Biochemist: The target is a VRR-Nuc domain protein: MNMITADLTRAEQAREKFILAWSEKELQDHIVGVARALGFMAYHTHDSRRSEPGYPDLHLVHPVRGVSLFRELKSHKGRISPDQRKWGAALTAAGFDFDYWRPADVVSGRFLAELQGKGTR

The starting minibinder is: LEELIRQFKRNMDREIEIYMAENGISSDEEDEDDEEEEAKLMKAIKKIYNKNFKRFKELAASQ

The two are predicted to dock like this:
């Protein structure tokens, strides 16, 4: 045990393990709930079979701040399909804010930072 | 709103800590590697998460 480092307690470790084990659906529910609390409108596909292959599952829009985020959600170890890569690259090249979010992004705080406009974007 | 998010996280960790202490999980016991006990811990954390996240959403809606 370090003296003054930011080491995690047992409770914090357990919470992070719980989050890292989230399915895409569990991750989506958390993200949408937080985003809506922060004033975002949220759209997600109900059935990916009826959507263009690889199109992002989630679109978040903050009408007051004028922010639009496209995000593909993945479980901790979920694979990114070729169609998802193609759509992501196209959206990015067209100037849209696209990225992937995983449970690790909730744990690290990257997800919240991006919602608040404090991320690398 | 950031304070509500910090509050949610802090409350969740506090309740997990209480659960671990009440169930003898908080320290250096050998049954930490027990898959059954780990599953019980994760189930308890899920309940703690659901309660606290519901509260977070209620508080945010009242803002």
């Amino acid at each position: 045990m370090n003296m003054i480092t930011a080491d995690l307690t047992r409770a914090e470790q357990a919470r992070e393990k719980f989050i890292l084990a989230w399915s895409e659906k569990e991750l989506q529910d958390h993200i949408v709930g937080v985003a809506r609390a922060l004033g975002f409108m949220a759209y997600h596909t109900h059935d990916s079979r009826r959507s263009e292959p690889g199109y992002p599952d989630l679109h978040l829009v903050h009408p007051v701040r004028g922010v639009s985020l496209f995000r593909e959600l993945k479980s901790h170890k979920g694979r990114i399909s070729p169609d998802q890569r193609k759509w992501g690259a196209a959206l990015t090249a067209a100037g849209f804010d696209f990225d992937y979010w995983r449970p690790a992004d909730v744990v690290s705080g990257r997800f919240l930072a991006e919602l608040q406009g404090k991320g690398t974007r | 709103l950031e304070e509500l998010i910090r509050q949610f996280k802090r409350n969740m960790d506090r309740e997990i800590e209480i659960y671990m202490a009440e169930n003898g999980i908080s320290s250096d016991e050998e049954d930490e590697d027990d898959e059954e006990e780990e599953a019980k811990l994760m189930k308890a954390i899920k309940k703690i998460y659901n309660k606290n996240f519901k509260r977070f959403k209620e508080l945010a809606a009242s803002q």

Structural biologist: Every structure and outcome here is a computed prediction, not a laboratory measurement.

Biochemist: Would ordering the binder with Asp13His, Ser26Gln and Glu38Gln give me a better one?

Structural biologist: No, a predicted equivalent, so the start remains the reference. On helix 1, His13 gives up a salt bridge with target Arg15, escapes the like charge of target Glu12 and rests on target Thr9. Gln26 loses a loop hydrogen bond to target Arg10, and Gln38, on helix 2, trades a salt bridge with target Lys17 for a hydrogen bond. Those salt bridges seem dispensable, unless gains and losses cancel.

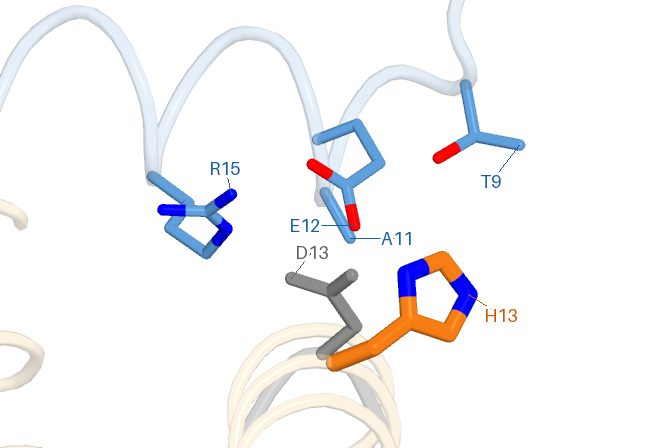
Asp13His near target Thr9, Glu12 and Arg15, with the old side chain gray, the new one orange and target residues blue. In every panel, a dashed line is a polar contact in that particular model; the discussion ignores those that don't recur across predictions.

Biochemist: Where does Ser26Ile, Ile45Trp and Lys46Ile land relative to the reference?

Structural biologist: Far below it in the prediction, with no reliable placement on the target. In the reference, Ser26 bonds to target Arg10, Ile45 lies against target Ala14 and Phe18, and Lys46 also meets that ring. Tryptophan may be too bulky there, but no mutation is isolated.

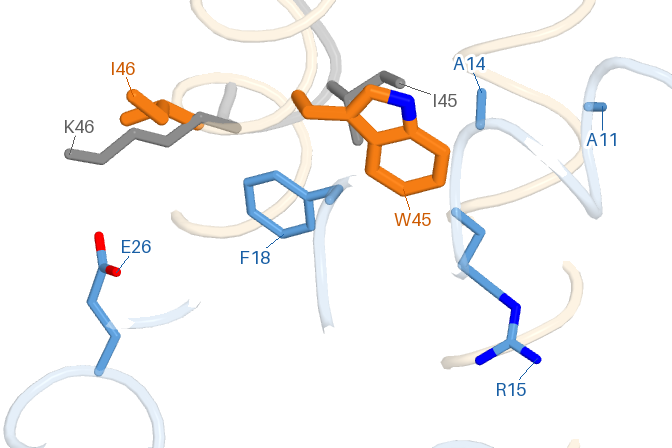
Ile45Trp and Lys46Ile with target Ala14, Arg15 and Phe18.

Biochemist: After Phe8Trp and Phe53Leu, does binding go down?

Structural biologist: Yes, predicted binding falls. Phe53, on helix 2, covers target His30, Gly33 and Val34, whereas leucine only grazes the histidine and valine. Glycine leaves a flat patch that plausibly suits a broad ring. Position 8 stays marginal with either side chain.

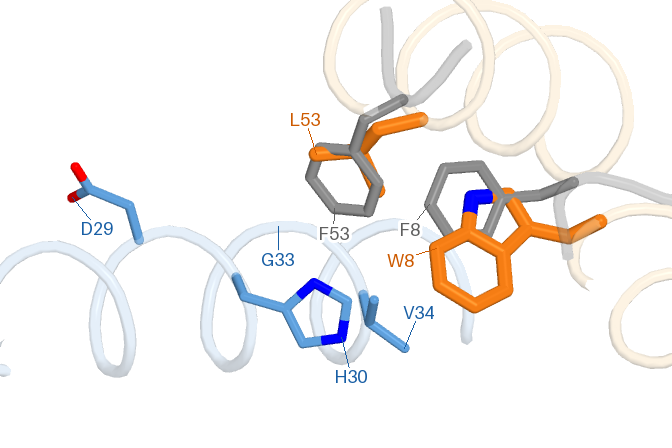
Phe53Leu and Phe8Trp near target His30, Gly33 and Val34.

Biochemist: Do Ile16Arg and Glu38Gln reduce the binder's hold?

Structural biologist: Yes, the modelled hold is much reduced. Ile16, on helix 1, sits against target Ala11 and Arg15; arginine hardly reaches the alanine, and Gln38 leaves target Lys17. Since Glu38Gln was tolerated earlier, I suspect Arg16, which puts positive charge on a greasy contact beside a target arginine.

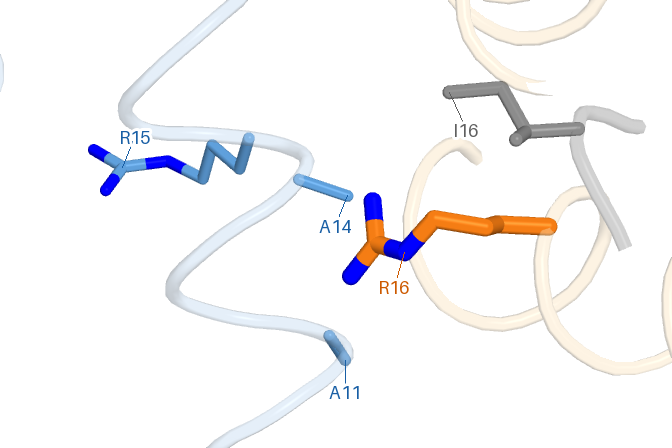
Ile16Arg with target Ala11, Ala14 and Arg15.

Biochemist: Does a variant with Met12Glu and Tyr49Trp gain or lose affinity?

Structural biologist: It loses a great deal of predicted affinity. Glu12, on the binder's first helix, keeps target Arg15 but loses methionine's contact with target Phe18. Trp49, on the second, retains target Phe18 and Trp22 and adds Ile19, yet lacks tyrosine's hydrogen bond to target His30. Either that loss or a charge near the aromatic patch could be responsible.

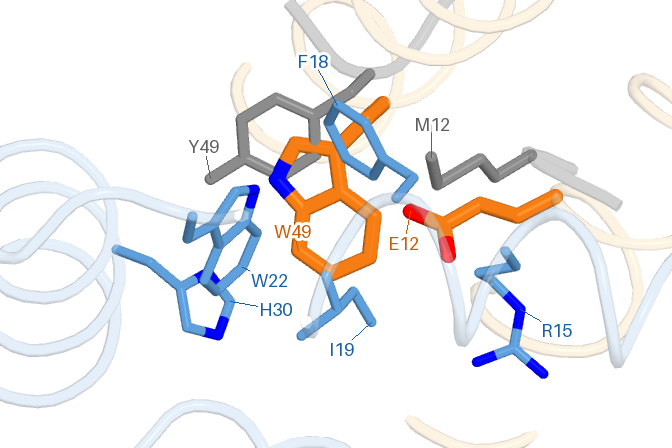
Tyr49Trp and Met12Glu with target Arg15, Phe18, Trp22 and His30.

Biochemist: Evaluate the effect of Lys9Arg and Asp33Leu.

Structural biologist: Predicted affinity increases, and this becomes the reference. Arg9, on helix 1, now lies against target Arg15 despite their like charges, perhaps because flat guanidinium groups can stack. Loop residue Leu33 brushes target Arg10, where aspartate had no lasting contact, and binder Glu17 gains target Ala11. Credit can't be divided.

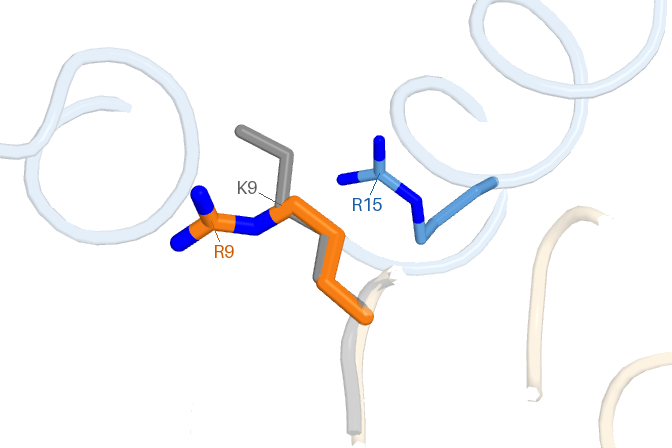
Lys9Arg beside target Arg15.

Biochemist: Would Ile16Met with Ile45Phe give me a better binder?

Structural biologist: No, a far worse one by prediction. Met16 keeps target Ala11 but loses Arg15, while Phe45 shifts from target Ala14 to Arg15, retaining Phe18. Binder Met12 and Asp13 also stop packing against that arginine, so the larger ring may be crowding its neighbours.

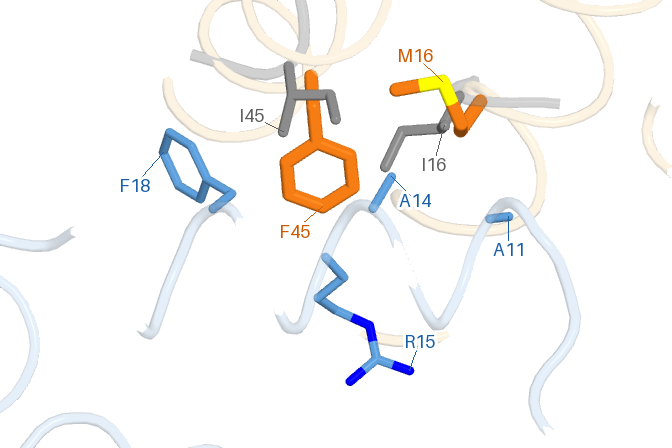
Ile45Phe and Ile16Met with target Ala11, Ala14, Arg15 and Phe18.

Biochemist: Where does Ser26Val, Phe53Arg and Phe56Tyr land?

Structural biologist: Far below the reference, as modelled. Val26 preserves the backbone hydrogen bond to target Arg10, and Tyr56 still covers target Val34 and Ala37. Arg53, however, abandons the phenylalanine's patch to bond with the backbone of target Asp29, making it the likeliest cause.

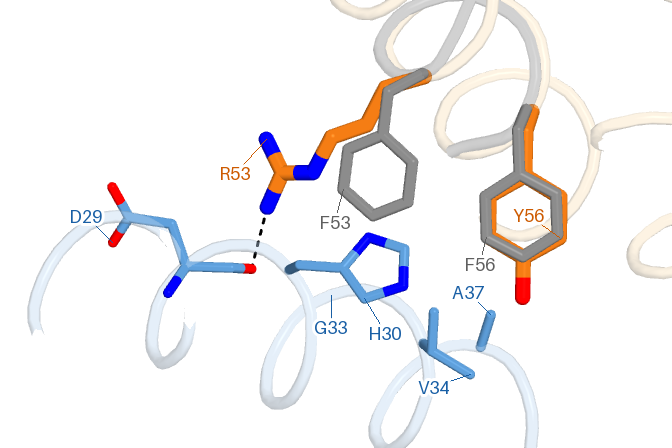
Phe53Arg and Phe56Tyr with target Asp29, His30, Val34 and Ala37.

Biochemist: Does binding drop after Asp31Glu and Ile45Val?

Structural biologist: No, it is predicted to stay level, and the reference stands. Glu31, in the loop, keeps the backbone hydrogen bond to target Arg10. Val45 loses target Ala14 but holds Phe18, which binder Met12 also reaches. Position 45 appears to accept shrinking more readily than growing.

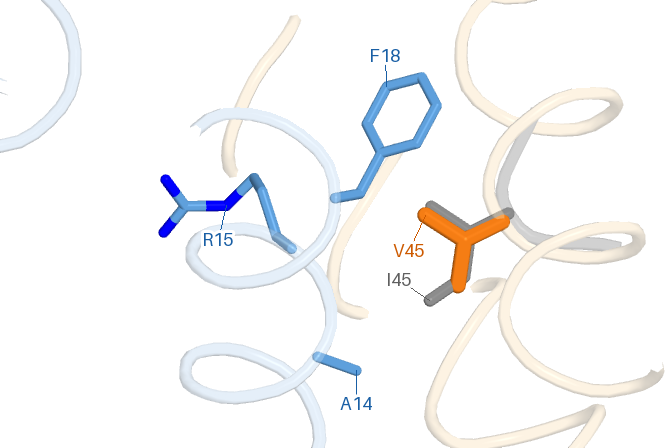
Ile45Val with target Ala14, Arg15 and Phe18.

Biochemist: Do Leu1His and Phe8Tyr loosen the hold?

Structural biologist: No, the computed hold is about the same, so neither is kept. The binder's first residue largely withdraws from target Ala37 and Leu38, while Tyr8 settles more closely on target His30. These may be minor edge contacts, or offsetting ones.

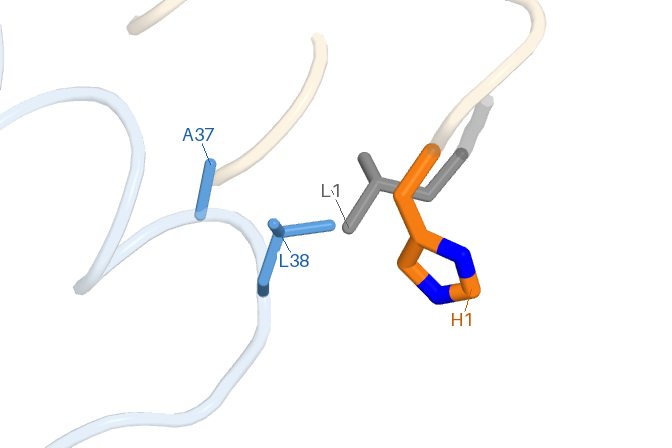
Leu1His near target Ala37 and Leu38.

Biochemist: Is affinity gained or lost with Met42Gln, Phe53Tyr and Lys57Arg?

Structural biologist: Lost, according to the prediction. On helix 2, Gln42 keeps target Phe18 but loses Lys17, and Arg57 loses a faint contact with target Gly33. Tyr53 hydrogen bonds to the target backbone but no longer packs against Gly33 or Val34. Polar bonds may be poor compensation for that nonpolar cover.

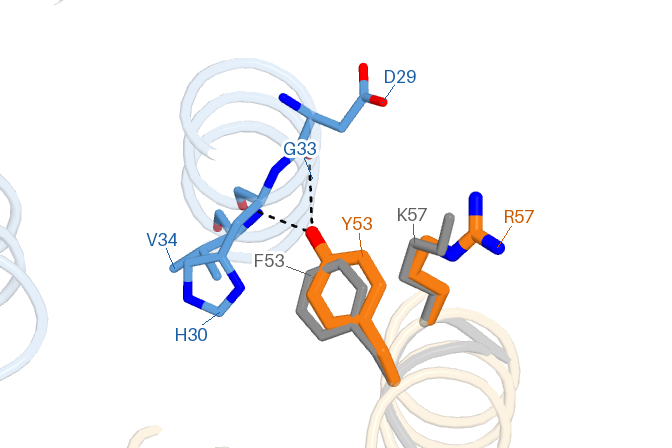
Phe53Tyr and Lys57Arg with target Asp29, His30, Gly33 and Val34.

Biochemist: What do Asp13Arg and Ala60Met do to affinity?

Structural biologist: Modelled affinity decreases. Arg13 swaps a salt bridge with target Arg15 for one with target Glu12, and Met60, near the binder's end, meets target Ala37 just as alanine does. His13 lost the original bridge without evident cost, so added positive charge or methionine's bulk may matter, but the contacts don't settle it.

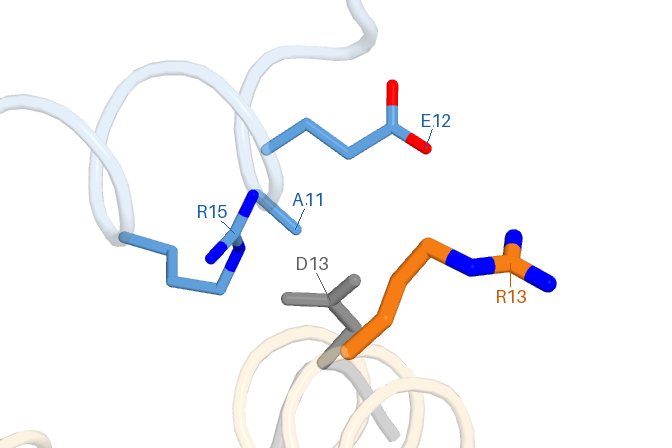
Asp13Arg with target Glu12 and Arg15.

Biochemist: Would ordering Leu1Ser, Glu29Pro and Lys57Leu get me a better binder?

Structural biologist: Yes, a better one by prediction, and it becomes the reference. Leu57 rests on target Gly33, which lysine only skimmed, extending the nonpolar cover beside binder Phe53. Pro29 lightly touches target Arg10 and Gln13 and may stiffen the loop, while Ser1 mostly releases target Ala37 and Leu38. Their separate contributions are unknown.

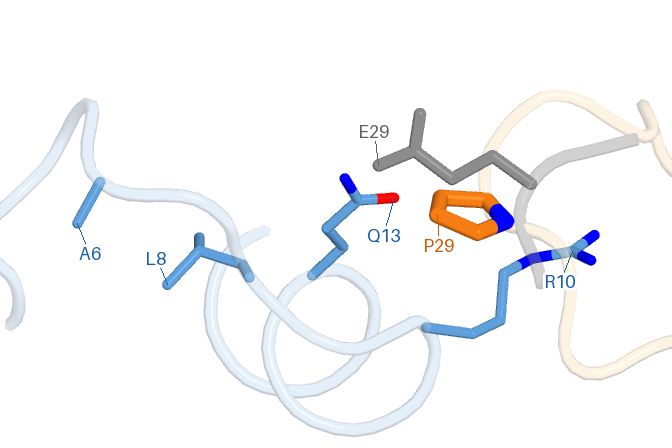
Glu29Pro near target Arg10 and Gln13.

Biochemist: Where does Met12Lys, Asp28Trp and Lys46Phe land?

Structural biologist: Far below the reference in the prediction. Lys12 brings positive charge against target Arg15. Trp28 exchanges a backbone hydrogen bond to target Arg10 for contact with target Ala14 and Lys17, and binder Asp31 loses its bond to Arg10 too. Phe46 still meets target Phe18. Repulsion or a displaced loop could explain it.

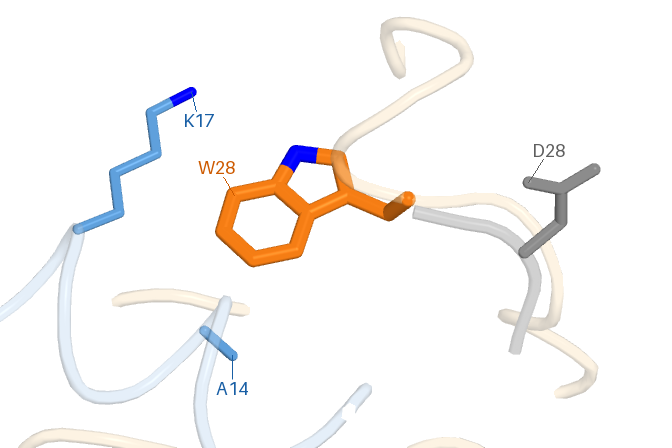
Asp28Trp near target Ala14 and Lys17, with the old binder laid onto the new pose.

Biochemist: Does binding go down with Leu41Trp and Tyr49Val?

Structural biologist: Yes, predicted binding drops sharply. Val49 keeps target Phe18 but loses Trp22 and the hydrogen bond to His30, probably because it is short and lacks a hydroxyl. Trp41 presses on target Ala14, which leucine only grazed, and may displace binder Met42, which loses that alanine and target Lys17.

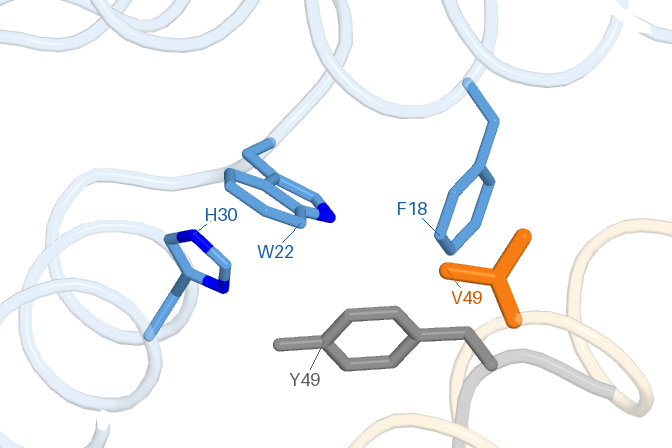
Tyr49Val with target Phe18, Trp22 and His30.

Biochemist: Do Ile5Leu and Lys46Arg weaken the hold?

Structural biologist: No, the modelled hold is essentially unaffected, and the reference stays. Leu5, on helix 1, keeps target Leu112 and adds Val34. Arg46 keeps target Phe18 and adds a salt bridge with Glu26. Such a bridge may earn little if water competes for the charges.

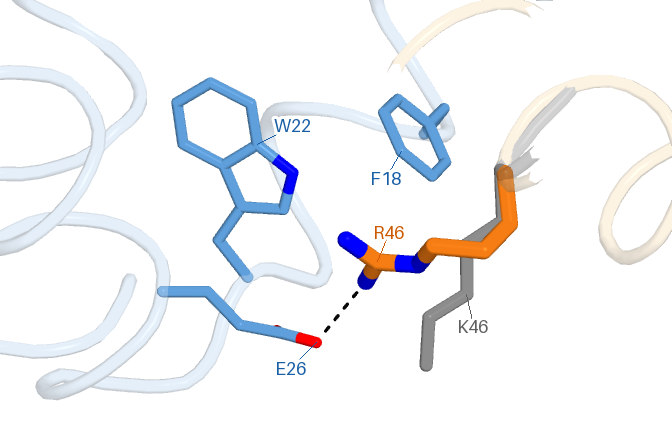
Lys46Arg with target Phe18, Trp22 and Glu26.

Biochemist: Do Ile16Phe, Glu32Arg and Leu57Gln gain or lose affinity?

Structural biologist: They lose predicted affinity. Phe16 retains target Ala11 but moves from Arg15 to Ala14, and binder Met42 loses target Phe18. Gln57 retreats from target Gly33, while loop position 32 remains marginal at target Arg10. Poorer nonpolar fit at 16 or 57 is plausible.

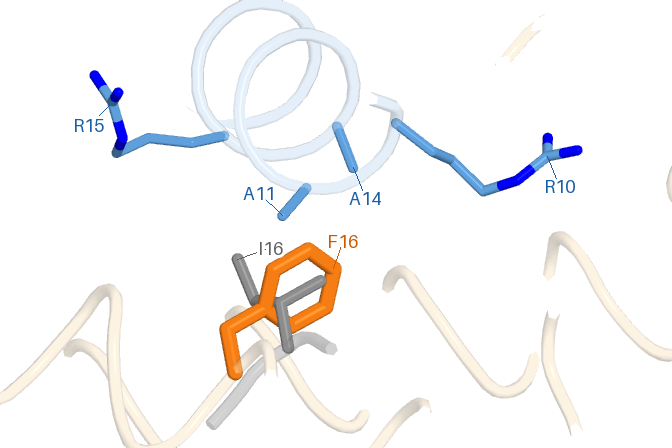
Ile16Phe with target Arg10, Ala11, Ala14 and Arg15.

Biochemist: Which design is best overall?

Structural biologist: The one carrying Leu1Ser, Lys9Arg, Glu29Pro, Asp33Leu and Lys57Leu, predicted to be far better than the start, with a confidently modelled interface: SEELIRQFRRNMDREIEIYMAENGISSDPEDELDEEEEAKLMKAIKKIYNKNFKRFLELAASQ

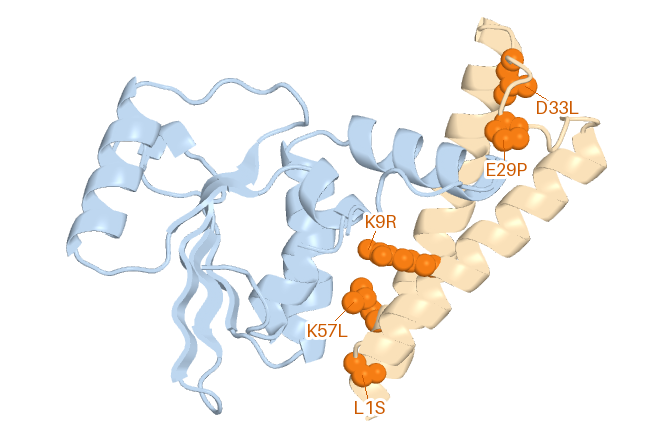
The final complex, target pale blue and binder pale orange, with side chains that differ from the start as orange spheres.

Biochemist: What does this target want from a binder?

Structural biologist: The predictions favor close nonpolar fit, though mutations always came in groups, so each preference is an inference. Helix 1 does best with Met12 and Ile16 along the target's Ala11 and Arg15, and with arginine at 9. Helix 2 wants Met42 and isoleucine or valine at 45 against target Phe18, and Tyr49 touching target Trp22 while bonding to His30. Phe53, Phe56 and Leu57 cover the target's Gly33, Val34 and Ala37 patch. The favored loop carries Pro29 and Leu33 and makes backbone hydrogen bonds to target Arg10.

The predictions argue against charge at binder positions 12, 16 and 53, large rings at 16 and 45, and replacing Tyr49 or Phe53 even with similar residues. Extra salt bridges and hydrogen bonds show no predicted benefit, especially when they cost nonpolar contact.